# Nanobody replacements against a Litorivivens XRE-family regulator

The target is a transcriptional regulator with an XRE-family HTH domain, from Litorivivens.

Target sequence: MNQKVKATKSERAAVVAEAVLETAHLLGMKDKTLAEVLGLSPGMVSNLRHGKAELEEGKHPFEMAVALIRIYRSLAGIVGLQEKHLRGWFNAHNADLGAVPAELVRKPQGLFTTLTYLDSHRAII

Starting nanobody, numbered sequentially: EVQLVESGGGLVQTGDSLRLSCAASGSNISNYLVAWFRQAPGKQRELVARVSSIDIKIYADFAKVRFTISRDTAKQTVYLQMSSLRPEDTAVYYCAVLTFTYSYWGQGTQVTVSS

In silico complex, binder last:
Amino acid sequence: MNQKVKATKSERAAVVAEAVLETAHLLGMKDKTLAEVLGLSPGMVSNLRHGKAELEEGKHPFEMAVALIRIYRSLAGIVGLQEKHLRGWFNAHNADLGAVPAELVRKPQGLFTTLTYLDSHRAII
Amino acid sequence: EVQLVESGGGLVQTGDSLRLSCAASGSNISNYLVAWFRQAPGKQRELVARVSSIDIKIYADFAKVRFTISRDTAKQTVYLQMSSLRPEDTAVYYCAVLTFTYSYWGQGTQVTVSS
């Protein structure tokens, strides 16, 4: 008998942790940079990768993780799923943003500015 | 809707190996976070191992030496290879697909390890 049940808080946290690690990989982001984006130490990012720590829903690192995942989803909707295209956009200077997106996401204000920019362009498409 | 069917459980001796299979239908399992859990009588369900869509694998401490999670995309199947089985591994083993909104669970397969 198969069951479909509402995800628990712990299951949601695990899904977000795995998704943000996957996002960082697809964008070519090193653990040191991901740690900065999430407001965590590099050791804590390693712990997340190895199942020794969890993101806590409602806390800053979780919210930054969700934002970064949304950036990936919106970007993929614009440039496609190929790593070459994702990383190319992410690491190139963007005239509209006045910065390199990979650098902007290191701080919360830049992270949400990047998300808002991509969401407005994805909605047009 | 994802449907999951576990198989491969049974009664074995201490030191034996078993391979559990989790066959998925209704969706492409390679896009999901897939996990094995186990629950012994009177105990809480616990993670054994999980694998992400980009093959990031996480194991519980008791499993990381003796168990291996893998997936076969062509067969839409996730495996748990268990070796050096011990009586404390006796439990019902569940396959799960974890998503942010819902988790999808199979019925479980019993593994019993005798002394």

Nothing here was made or measured; all structures and binding outcomes are computed predictions.

## Candidate 1: D55I

Asp55, in the binder's CDR2, has no steady contact with the target. After D55I, the binder is expected to bind as before. Isoleucine finds no partner either, and the starting design remains the parent.

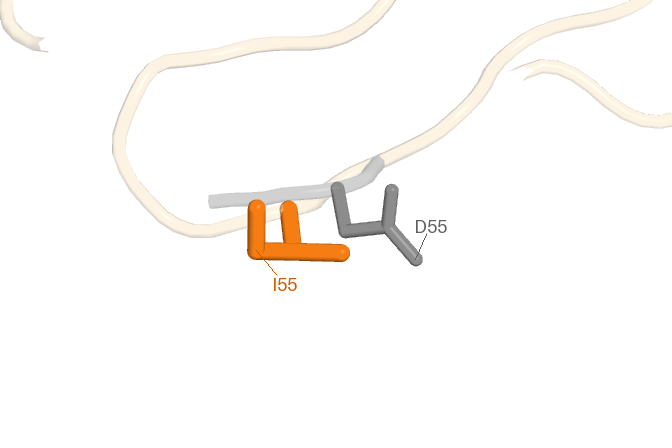
D55I, with no target residue close enough to draw; in close-ups, old side chains are gray, new ones orange and target residues blue. In every panel, a dashed line is a polar contact in that particular model; the discussion ignores those that don't recur across predictions.

## Candidate 2: S103T

Ser103 in CDR3 pairs its backbone with target Val5 and hydrogen-bonds to target Glu11. With S103T introduced, predicted affinity holds steady. Threonine keeps both bonds and nestles against Glu11, while binder Trp105 now touches Val5. The extra methyl evidently fits, but it is not carried forward.

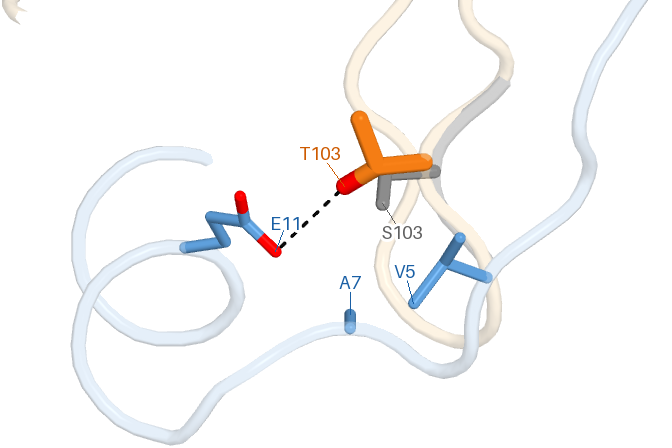
S103T with target Val5, Ala7 and Glu11.

## Candidate 3: I58V

Ile58 in CDR2 rests against target His50 and Gly51. Modelled engagement by the I58V variant is essentially unchanged. Valine reaches the same residues, so isoleucine's extra carbon seems dispensable. The parent stays.

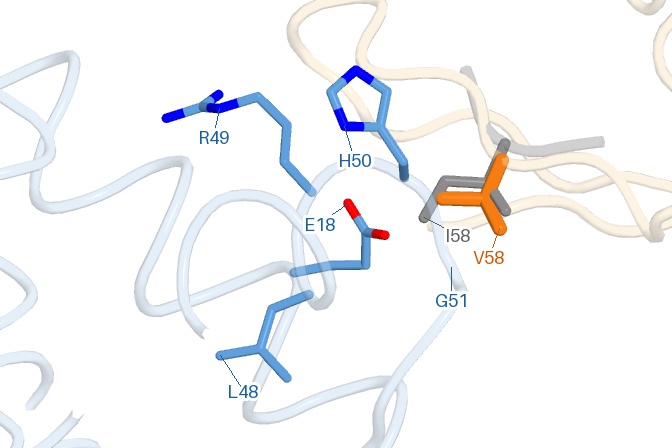
I58V with target Glu18, Leu48, Arg49, His50 and Gly51.

## Candidate 4: I54M and D55I

Ile54 in CDR2 lies against Glu22 and His25 on a target helix, while Asp55 has no steady partner. With both replaced, the binder is predicted to bind about as well as before. Methionine covers the same patch and Ile55 again finds no lasting contact. Neither is kept.

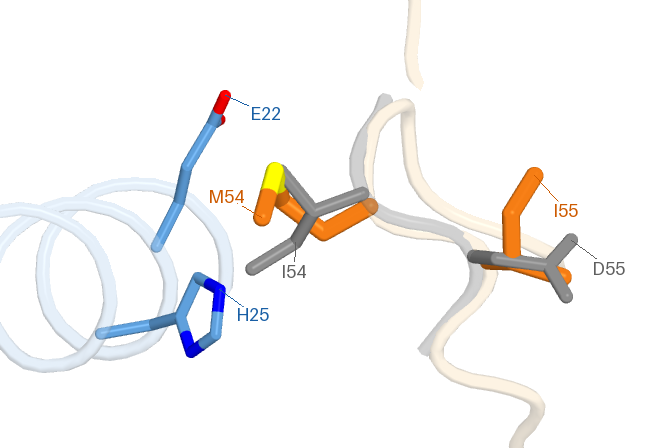
I54M and D55I with target Glu22 and His25.

## Candidate 5: I54M, T101D and S103T

Ile54 touches target Glu22 and His25, while CDR3's Thr101 and Ser103 make backbone bonds to target Ala7 and Val5, with Ser103 also bonding to Glu11. Predicted binding is better than the parent's, and all three replacements are carried forward.

Those contacts persist, Thr103 adds packing against Glu11, and binder Trp105 again meets Val5. Only T101D is new to the run, and its negative charge might suit the target's lysine-rich N-terminus. However, it forms no salt bridge and is never tried alone, so the gain belongs to the combination.

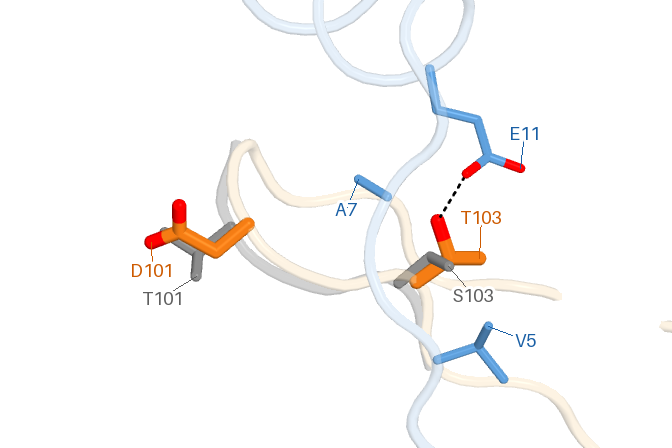
S103T and T101D with target Val5, Ala7 and Glu11.

## Candidate 6: S53N

Ser53 in CDR2 hydrogen-bonds to target Glu22. The S53N variant is predicted to be a tighter binder and becomes the parent. Asparagine keeps that bond; its longer amide may meet the carboxylate at a better angle, though the contacts themselves show no difference.

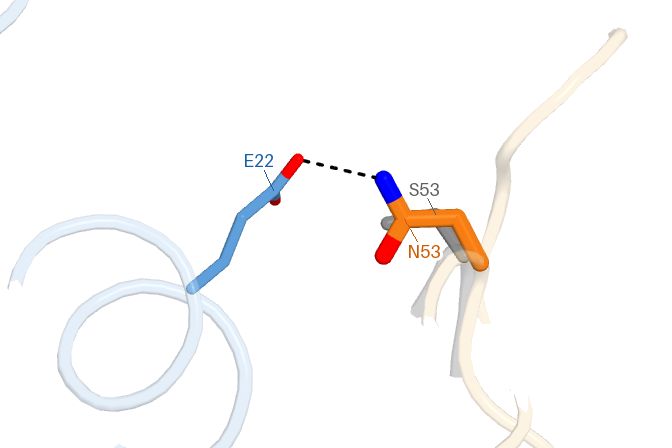
S53N with target Glu22.

## Candidate 7: F100I and T103N

Phe100 in CDR3 leans on target Arg12 and Val16, and Thr103 holds target Val5 and Glu11. After these replacements, the binder is expected to bind far more loosely, and the parent stands.

The variant cannot be placed reliably on the target. Isoleucine lacks the ring's broad face, and asparagine generally favors strand geometry less than threonine, so either could be responsible.

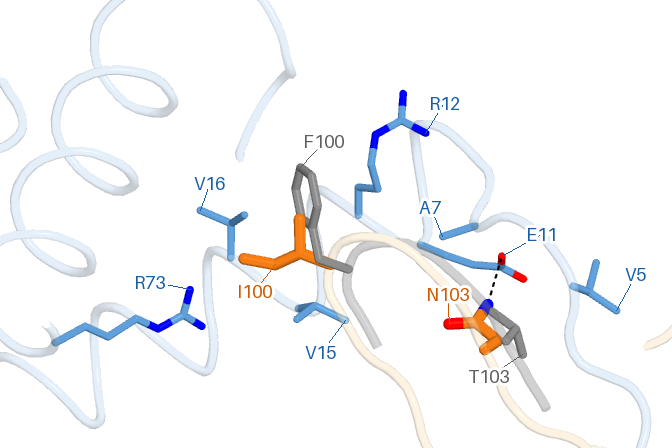
T103N and F100I with target Val5, Ala7, Glu11, Arg12, Val15, Val16 and Arg73.

## Candidate 8: I56T, L98R and T103S

Ile56 in CDR2 grazes target Glu18 and Arg49, Leu98 in CDR3 brushes target Glu11 and Val15, and Thr103 bonds to Val5 and Glu11. With the three replacements introduced, predicted affinity falls sharply, and none is kept.

No trustworthy binding mode emerges. Serine already served at 103 in the starting design, which shifts suspicion to the other two. A long, charged arginine may fit poorly beside Val15, but that is conjecture.

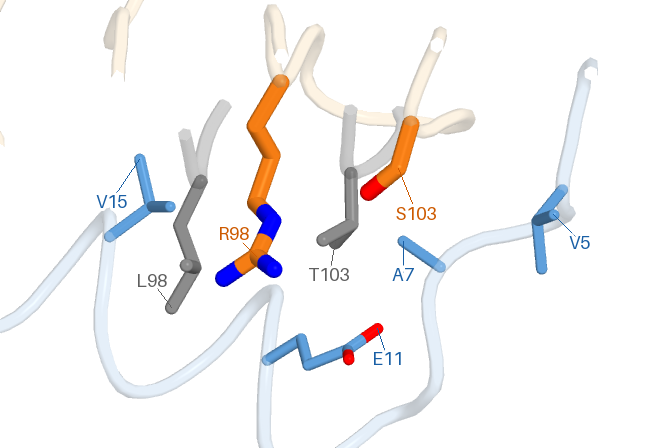
T103S and L98R with target Val5, Ala7, Glu11 and Val15.

## Candidate 9: S52L, L98I and F100I

Ser52 in CDR2 sits against target Glu18, Leu98 lightly touches target Glu11 and Val15, and Phe100 covers target Arg12 and Val16. Modelled engagement by this variant weakens greatly, so the parent is retained.

Again the complex is too uncertain to read. Leucine could crowd Glu18, and F100I recurs from candidate 7, but the effects cannot be separated.

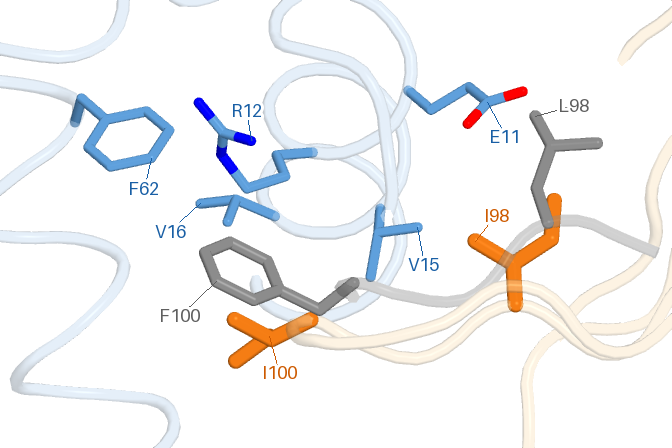
F100I and L98I with target Glu11, Arg12, Val15, Val16 and Phe62.

## Candidate 10: D55I

In the current parent, Asp55 still has no steady target partner. With D55I, the binder is predicted to end up binding worse, and aspartate stays.

Ile55 makes no stable contact either, so the interface offers no explanation. The same replacement was neutral earlier; perhaps the loop's preferences have shifted now that Asn53 and Met54 precede it.

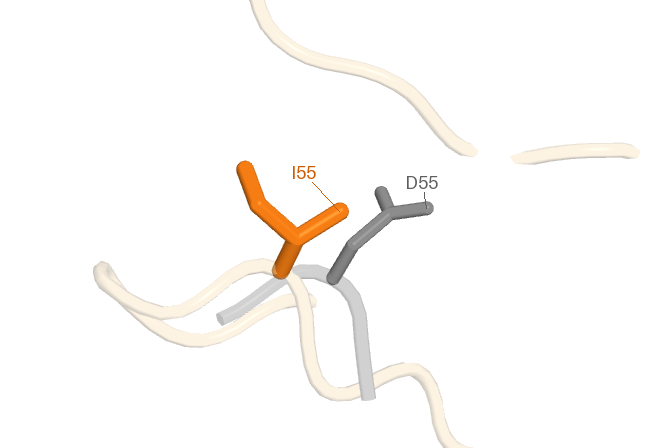
D55I, with no target residue close enough to draw.

## Candidate 11: Y102F

Tyr102 in CDR3 lies along Lys4, Val5 and Lys6 of the target's N-terminal strand. Predicted binding after Y102F is on par with the parent's. Phenylalanine keeps these contacts, suggesting that the ring does the work and the hydroxyl adds little. The replacement is not adopted.

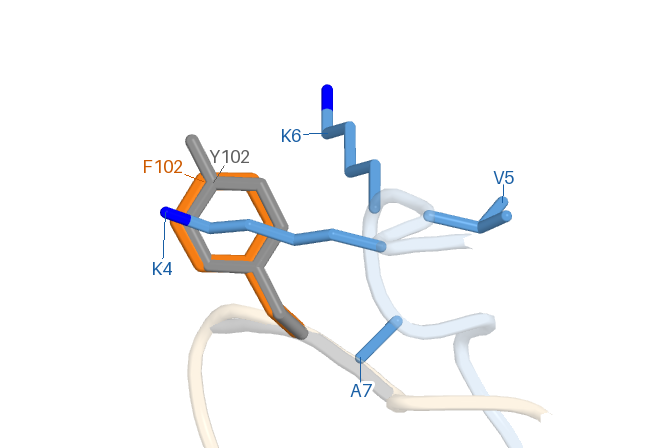
Y102F with target Lys4, Val5, Lys6 and Ala7.

## Candidate 12: N53F, T99I and Y104L

Asn53 hydrogen-bonds to target Glu22; in CDR3, Thr99 skims target Ala7 and Val15, and Tyr104 rests on target Lys4. This variant is modelled as a much looser binder than the parent and is dropped.

Its placement is unresolved. Phenylalanine cannot supply the side-chain hydrogen bond to Glu22, and leucine removes the ring beside Lys4. Both are plausible costs, and T99I may contribute too.

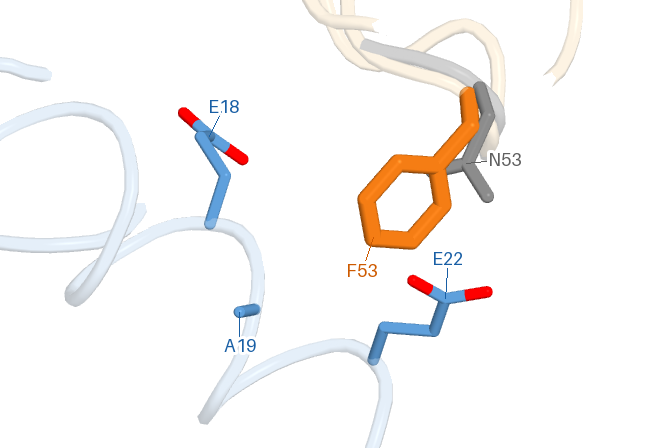
N53F, laid onto the earlier design's pose, with target Glu18, Ala19 and Glu22.

## Candidate 13: I56S

Ile56 makes only glancing contact with target Glu18 and Arg49. After I56S, the binder is predicted to bind more tightly, and this becomes the parent.

Serine touches the same pair just as lightly, so no new bond explains the gain. A small polar group may simply suit these charged neighbors better than a poorly buried hydrocarbon.

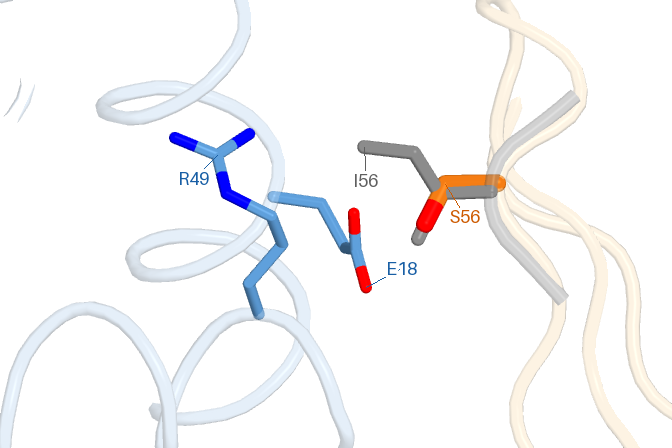
I56S with target Glu18 and Arg49.

## Candidate 14: N53R and Y104F

Asn53 hydrogen-bonds to target Glu22, and Tyr104 lies against target Lys4. With N53R and Y104F introduced, predicted affinity rises, and both are carried forward.

Arg53 lies along Glu22 and forms a salt bridge with it, while Phe104 preserves the Lys4 contact. The new charge pair is an attractive explanation, although neither replacement is tried alone.

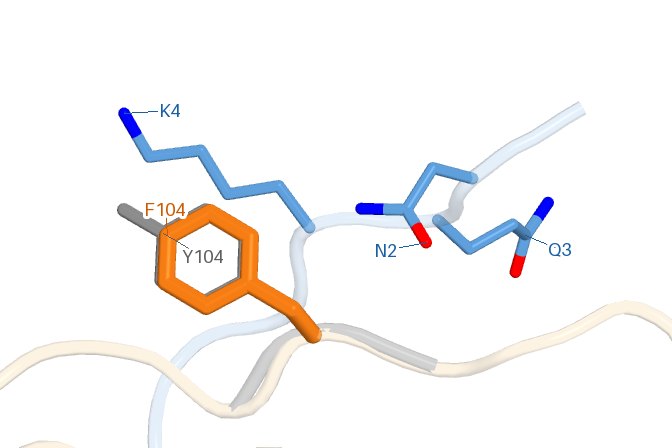
Y104F with target Asn2, Gln3 and Lys4.

## Candidate 15: R50K, R53K and F100I

CDR2's Arg50 and Arg53 form salt bridges with target Glu18 and Glu22, respectively, and Phe100 spans target Arg12 and Val16. Modelled engagement by this variant drops steeply, and the parent remains.

Lys50 loses Glu18 and only grazes target Ala14. Lys53 keeps the Glu22 bridge and adds a backbone hydrogen bond with Glu18, while Ile100 retains Arg12 but loses Val16. The losses at 50 and 100 are the likelier causes: lysine preserves charge without arginine's reach, and isoleucine covers less surface than the ring.

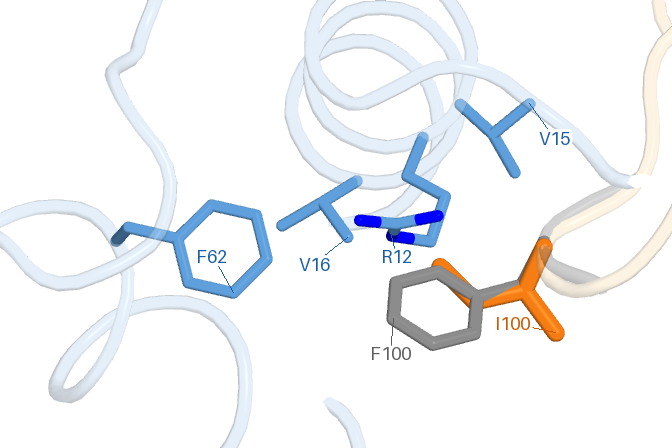
F100I with target Arg12, Val15, Val16 and Phe62.

## Candidate 16: M54R, F100Q and F104D

Met54 contacts target Glu22 and His25, Phe100 contacts target Arg12 and Val16, and Phe104 contacts target Lys4. With these replacements, the binder is predicted to bind far worse, and none is kept.

Arg54 keeps its neighbors and hydrogen-bonds to His25. Asp104 still touches Lys4 and bonds to target Asn2, while Gln100 trades its former partners for Val15. Elsewhere, binder Arg50 loses its Glu18 salt bridge, and binder Tyr102 loses Val5 and Lys6. The new hydrogen bonds apparently cannot compensate for two lost rings and a disturbed interface.

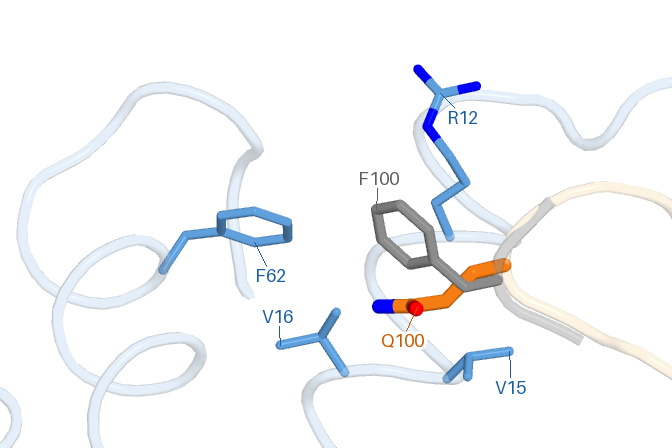
F100Q with target Arg12, Val15, Val16 and Phe62.

## The best design and what the target wants

Candidate 14 is best overall, carrying S53R, I54M, I56S, T101D, S103T and Y104F relative to the start. It is predicted to bind far better than the starting design, with a confidently modelled interface.

Final sequence: EVQLVESGGGLVQTGDSLRLSCAASGSNISNYLVAWFRQAPGKQRELVARVSRMDSKIYADFAKVRFTISRDTAKQTVYLQMSSLRPEDTAVYYCAVLTFDYTFWGQGTQVTVSS

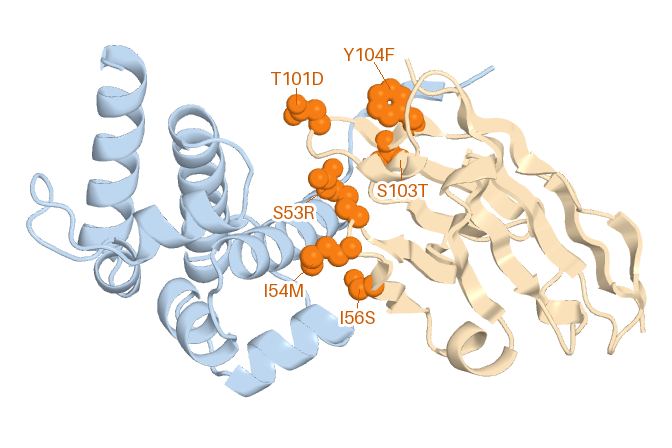
The final complex, target pale blue and binder pale orange, with side chains that differ from the start as orange spheres.

The predictions favor a binder that pairs with the target's N-terminal strand and grips the following helix. Binder residues 101, 103 and 105 make backbone bonds to target Ala7, Val5 and Gln3. The favored design has aspartate at 101, a small hydroxyl-bearing residue at 103 for target Glu11, and aromatic rings at 102 and 104 beside target Lys4; neither ring appears to need a hydroxyl.

Along the helix, the models favor binder Arg50 and Arg53 opposite target Glu18 and Glu22, with Phe100 over target Arg12 and Val16. Binder Leu33 and Leu98 add packing, position 54 accepts isoleucine or methionine, and 58 accepts isoleucine or valine. Serine is preferred to isoleucine at 56.

The predictions argue against isoleucine at 55 in the improved loop. They also caution against losing the rings at 100 and 104, shortening Arg50, replacing Leu98, or putting bulky hydrophobes at 52 and 53, though those warnings all come from combined replacements.